# Mutating a minibinder against a PilZ domain-containing protein

Our target is a PilZ domain-containing protein from Nitrospirota: MSMRKKKRSFEDTRKWYRYQFFGNATVTAVKENVVFSTTIANISLSGIGLYSPVPIGTGKKVEIKVSFINRHGKVKEDVTTGVIDWQTKFKKNYLLGIIFDEELNTTNQPNLIEHLIWLINTYNWPQPYKDKRIATL

We start from this minibinder: MTLKEIKKKLDKFIKKLEKLSLEEAKKEVDKFVNKLKKKYKDFSQYEDEFEYLQELYKYMEDKKNFLFFIYHFLLNTLYFISKNQ

Modelled complex:
Amino acid sequence: MSMRKKKRSFEDTRKWYRYQFFGNATVTAVKENVVFSTTIANISLSGIGLYSPVPIGTGKKVEIKVSFINRHGKVKEDVTTGVIDWQTKFKKNYLLGIIFDEELNTTNQPNLIEHLIWLINTYNWPQPYKDKRIATL
Amino acid sequence: MTLKEIKKKLDKFIKKLEKLSLEEAKKEVDKFVNKLKKKYKDFSQYEDEFEYLQELYKYMEDKKNFLFFIYHFLLNTLYFISKNQ
Repeated sequence: MSMRKKKRSFEDTRKWYRYQFFGNATVTAVKENVVFSTTIANISLSGIGLYSPVPIGTGKKVEIKVSFINRHGKVKEDVTTGVIDWQTKFKKNYLLGIIFDEELNTTNQPNLIEHLIWLINTYNWPQPYKDKRIATL
Repeated sequence: MTLKEIKKKLDKFIKKLEKLSLEEAKKEVDKFVNKLKKKYKDFSQYEDEFEYLQELYKYMEDKKNFLFFIYHFLLNTLYFISKNQ
């Protein structure tokens, strides 16, 4: 079992397959006085994986502004909120697994949902067969 | 660098890759990504992402899917790195 033992050894709480997603996330943890921008490791309707320069802490609430370039070459963005489900140190950074407070939906994240539908229906994204840090969330 | 300039450069790069075999195209992309890793080594989160993405496309077997992956990888990476400077 990994150090994320519960999520590694048992059925995890992820409801959706995680997709490779190219974009930027601006993360705000107001109570922790933390704001940063970072790359997105993966995303699903229920959660997002992020690289982070700083720790935030499991159980902490965050706001996430997701920015990306859509199928038409235009920069789009949407905002959502979630909770840090797991955090692990990786080299000089952290990997954050975040569960959204509500699944992404067309009312609150119309641009992101449109983009995800396009990605899902257009291509099979590869995942490394050995890279569990991204595929398990 | 503007989004339009990035698109123009990537369109040229993709057209070059289209003329190569999948294995030759992977080598050309490796060269390009390795230059980016060296240029942005002080931004360790980008280096980790680059290494991860190099591992992803290493096992891709479909050239059209590979070119789509590379285009979107580089487009977003170059654009957002330029905005985060």

Every structure and every effect on binding here is a computer prediction, not a measurement.

## E49K/F73L/L75H

On binder helix 3, E49 grazes the target's T39, I40 and Y51. On helix 4, F73 rests on target F22 and L75 on target I69. With all three mutated, the design ranks about level with its parent, our best design so far, so we keep the parent.

K49 hydrogen-bonds to the target's Q20 and nearby backbone, while L73 and H75 keep the old partners. But the binder shifts and loses contacts elsewhere, so gains and losses may cancel.

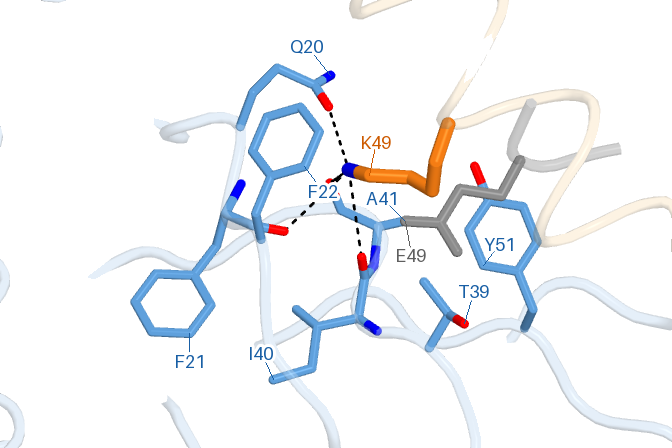
E49K, with the old side chain in gray, the new in orange, and target residues including Q20, F22 and T39 in blue. The close-ups each come from a single predicted structure, whose polar contacts are dashed; a bond that most other predictions lack is treated as absent in the text.

## N65E

Binder N65, on helix 4, only brushes the target's Y123 and N124. Glutamate leaves predicted affinity essentially unchanged, and the parent stays. E65 settles against N124, apparently to little benefit.

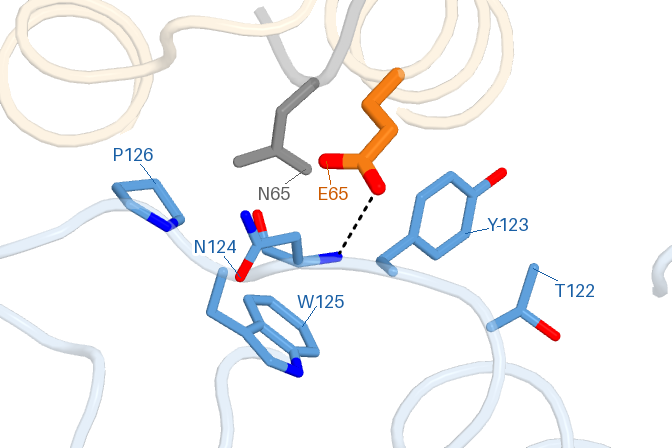
N65E beside target residues T122 through P126.

## Y52H/F68I/F80I

Now consider three binder aromatics. Y52 hydrogen-bonds to target Q20, F68 lies against target W118, Y123 and W125, and F80 covers the target's G23, N24, S67 and F68. This mutant ranks far lower.

It has no reliable bound model, so we cannot inspect new contacts. Isoleucines may be poor substitutes for broad rings, but we cannot blame any one mutation.

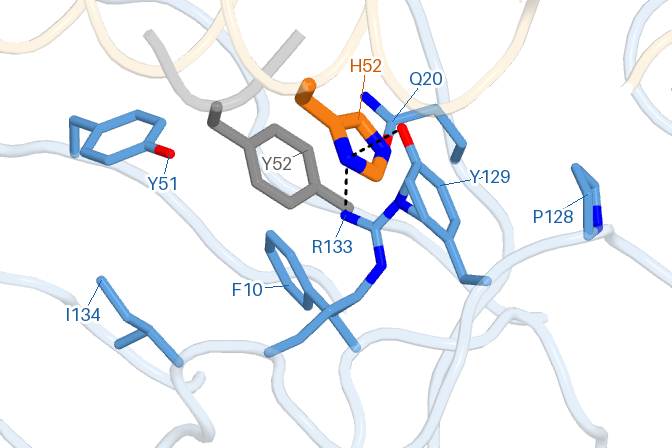
Y52H with target residues including Q20, Y51 and Y129.

## K7H/M60L/Y79I

K7, on binder helix 1, hydrogen-bonds to the backbone of target G73. The binder's loop residue M60 touches target P126, and Y79 on helix 4 leans on target I69 and V75. Predicted affinity is much lower, and the binder's placement becomes uncertain. Losing the tyrosine's hydrophobic cover is one possible cause.

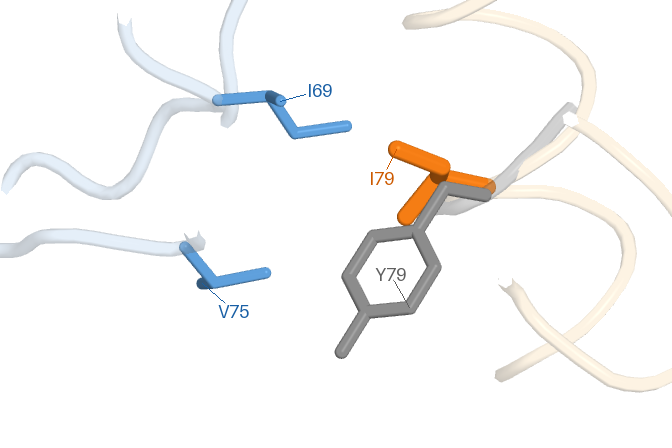
Y79I, superimposed on the parent's pose, near target I69 and V75.

## L75F

Let's return to binder L75, which sits against target I69. Phenylalanine here ranks far below the parent, with no dependable pose. Since histidine is tolerated, at least alongside other mutations, the trouble may be the larger ring's fit in a limited space.

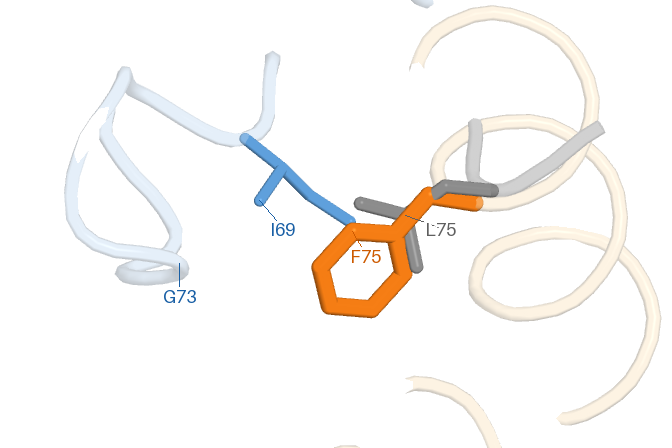
L75F next to target I69 and G73.

## K7I/L53G/H72N

In the parent, K7 meets target G73, L53 on helix 3 touches target F22, and H72 on helix 4 spans target F22 and W118. The mutant has lower predicted affinity.

Neither I7 nor G53 holds a stable contact, and N72 reaches F22 but not W118. Thinner packing around these target aromatics is a plausible reason, and glycine may also loosen the helix.

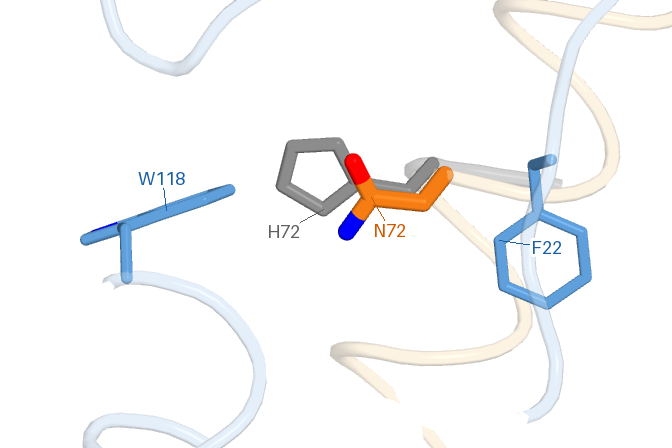
H72N with target F22 and W118.

## Y52Q/L75F

Here we change the binder's Y52, which bonds to target Q20, together with L75, the neighbor of target I69. The pair ranks much lower and yields no trustworthy pose. L75F does that alone, so we learn little about glutamine at 52.

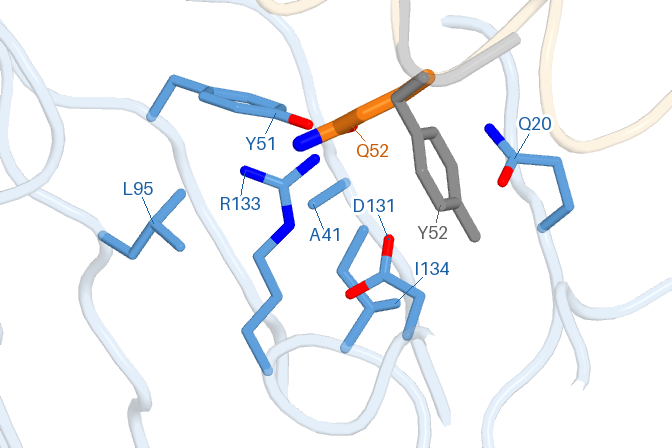
Y52Q, overlaid on the parent's pose, among target residues including Q20, A41 and Y51.

## F80T

Binder F80, late in helix 4, spreads over the target's G23, N24, S67 and F68. With threonine, predicted affinity is lower. T80 touches only target N24 and T39, and binder N84 loses its hydrogen bond to N24. The small side chain probably cannot cover what the ring covers.

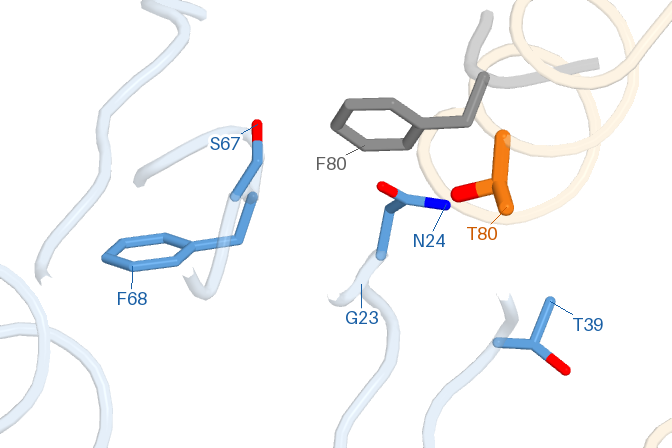
F80T amid target G23, N24, T39, S67 and F68.

## F80S

What about serine in place of that same ring? It also ranks below the parent. S80 retains only target N24, and the bond from binder N84 disappears again. Both results suggest that this patch prefers a large hydrophobic group to a small hydroxyl.

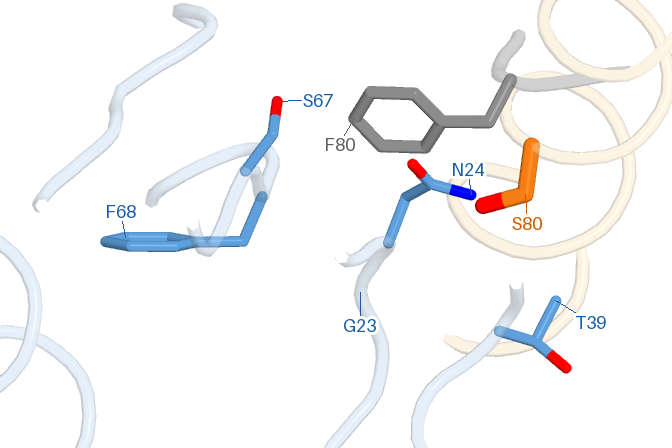
F80S facing target G23, N24, T39, S67 and F68.

## Y46F

On binder helix 3, Y46 rests against target T39, and phenylalanine removes just its hydroxyl. Predicted affinity comes out lower.

F46 hardly reaches T39, while binder F80 loses target G23 and binder N84 loses its bond to target N24. The hydroxyl may help seat the binder, although it makes no modelled hydrogen bond to the target.

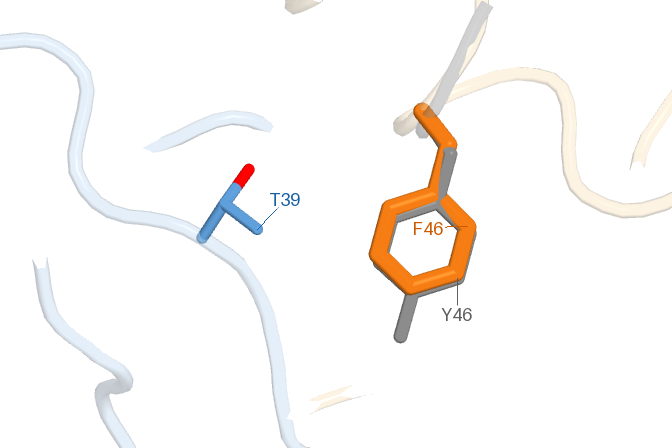
Y46F beside target T39.

## L56P/F68Y/N76Q

Binder L56 touches target P126, and binder F68 meets target W118, Y123 and W125. Binder N76 lies against target F22 and I69, bonding to the latter's backbone. The combination ranks far lower, and its bound geometry is unresolved. Proline within helix 3 is a natural suspect because it interrupts backbone hydrogen bonding, though the other mutations may contribute.

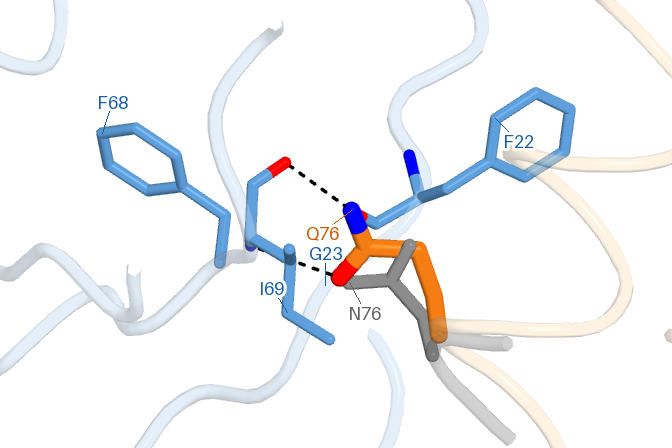
N76Q with target F22, G23, F68 and I69.

## L3G

Near the start of binder helix 1, L3 skims the target's I69, G73 and V75. Glycine sends predicted affinity much lower, leaving no credible pose. Such light contacts do not explain so large an effect. Perhaps leucine supports the binder's own fold, which flexible glycine would weaken.

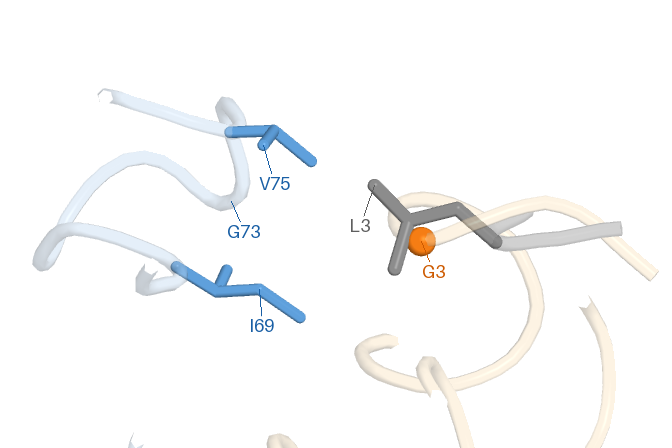
L3G near target I69, G73 and V75.

## Q45I

Q45, on binder helix 3, makes only glancing contact with target S37, T38, Y51 and N93. The isoleucine mutant ranks higher and becomes the parent.

I45 nestles against the target's Y51, S52 and P53, and binder Y59 picks up target P128. A branched hydrophobic side chain probably suits the tyrosine and proline rings better than a polar amide does.

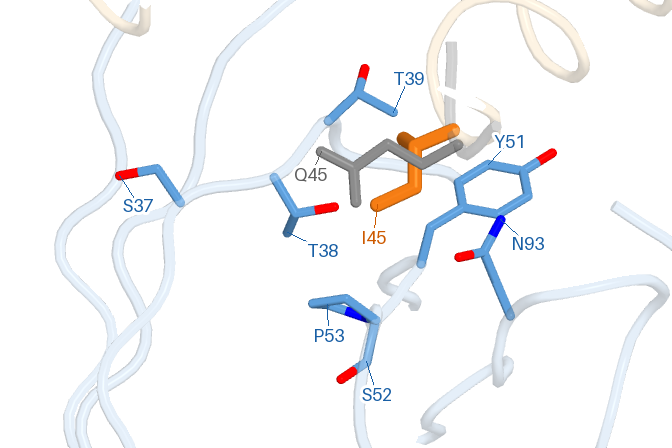
Q45I among target residues including Y51, S52, P53 and N93.

## E47Q

Further along helix 3, binder E47 has no lasting contact with the target. Predicted affinity is higher with glutamine, so we carry it forward alongside Q45I.

Q47 has no stable partner either, but binder D48 gains packing against target K91, and binder L53 against target F22. The effect seems indirect, perhaps through removing a charge, and the contacts leave the cause open.

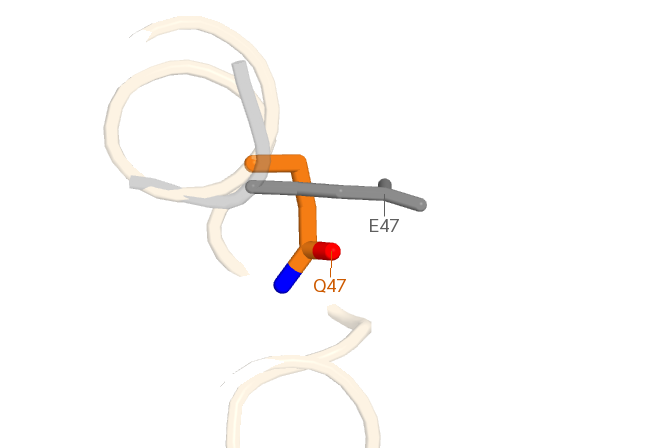
E47Q, with no target residue near enough to draw.

## L36I/E49Q

Binder L36, on helix 2, makes no persistent target contact, while E49 in this parent touches and hydrogen-bonds to target T39. The double mutant ranks higher, and both mutations join the parent.

I36 stays out of the interface. Q49 keeps T39, reaches target Y51 and bonds to the backbone of target I40. An amide can donate hydrogen bonds where a carboxylate cannot, which may help, but we cannot separate this from L36I.

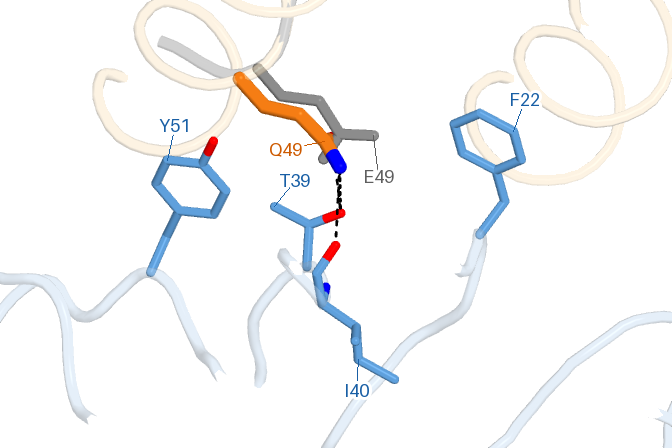
E49Q with target F22, T39, I40 and Y51.

## E51D

Binder E51, on helix 3, forms a salt bridge with target K91. Shortening it to aspartate makes no real difference to the ranking, and we retain E51. The bridge survives with D51, suggesting that either length can deliver the charge.

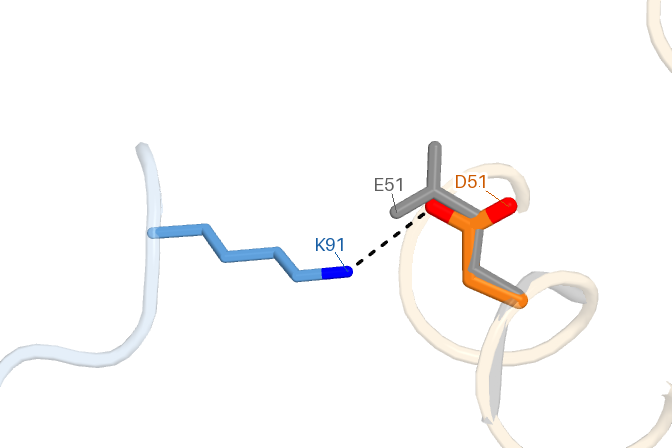
E51D opposite target K91.

## K7I/Y52E/F69M

In the current parent, K7 bonds to target G73, Y52 just grazes target Q20 and Y51, and F69 on helix 4 lies against target Q20 and F22. Predicted affinity is higher, and we keep all three mutations.

I7 gives up the hydrogen bond. E52 packs against target Y51 and F90, while M69 holds the old partners and adds target Y123, possibly thanks to its flexibility. Elsewhere, binder N76 gains target G23 but loses its bond to target I69. The new packing may outweigh the losses, though no single mutation can take the credit.

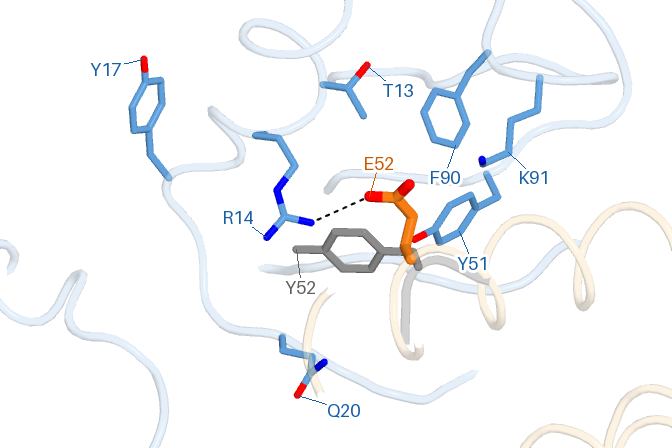
Y52E among target residues including Q20, Y51, F90 and K91.

## K7I/L36I/Q45I/E47Q/E49Q/Y52E/F69M

Together, these mutations give the best design overall, which ranks far higher than the start and has a confidently predicted interface: MTLKEIIKKLDKFIKKLEKLSLEEAKKEVDKFVNKIKKKYKDFSIYQDQFEELQELYKYMEDKKNFLFMIYHFLLNTLYFISKNQ

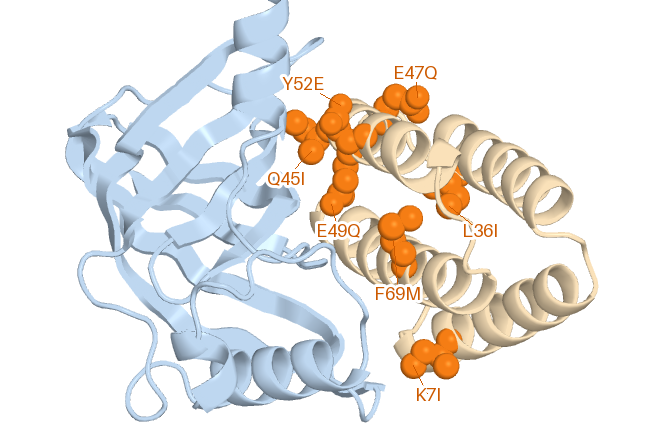
The final complex, with the target in pale blue, the binder in pale orange and the mutated side chains as orange spheres.

So what does this target want? The predictions favor an interface carried by binder helices 3 and 4. On helix 3, they favor hydrophobic I45 against target Y51 and P53, tyrosine at 46 beside target T39, and neutral glutamine at 47. Either acid serves at 51, opposite target K91. Binder Q49, E52 and M69 are favored too, but only as parts of combinations.

On helix 4, the models favor a broad ring at 80 and a moderately sized side chain such as leucine at 75. Less directly, they support keeping binder L53, F68 and H72 around target F22 and W118, and binder Y79 over target I69 and V75. They argue against small polar residues at 80, phenylalanine at 46 or 75, glycine at 3 and, more tentatively, glycine or proline within helix 3.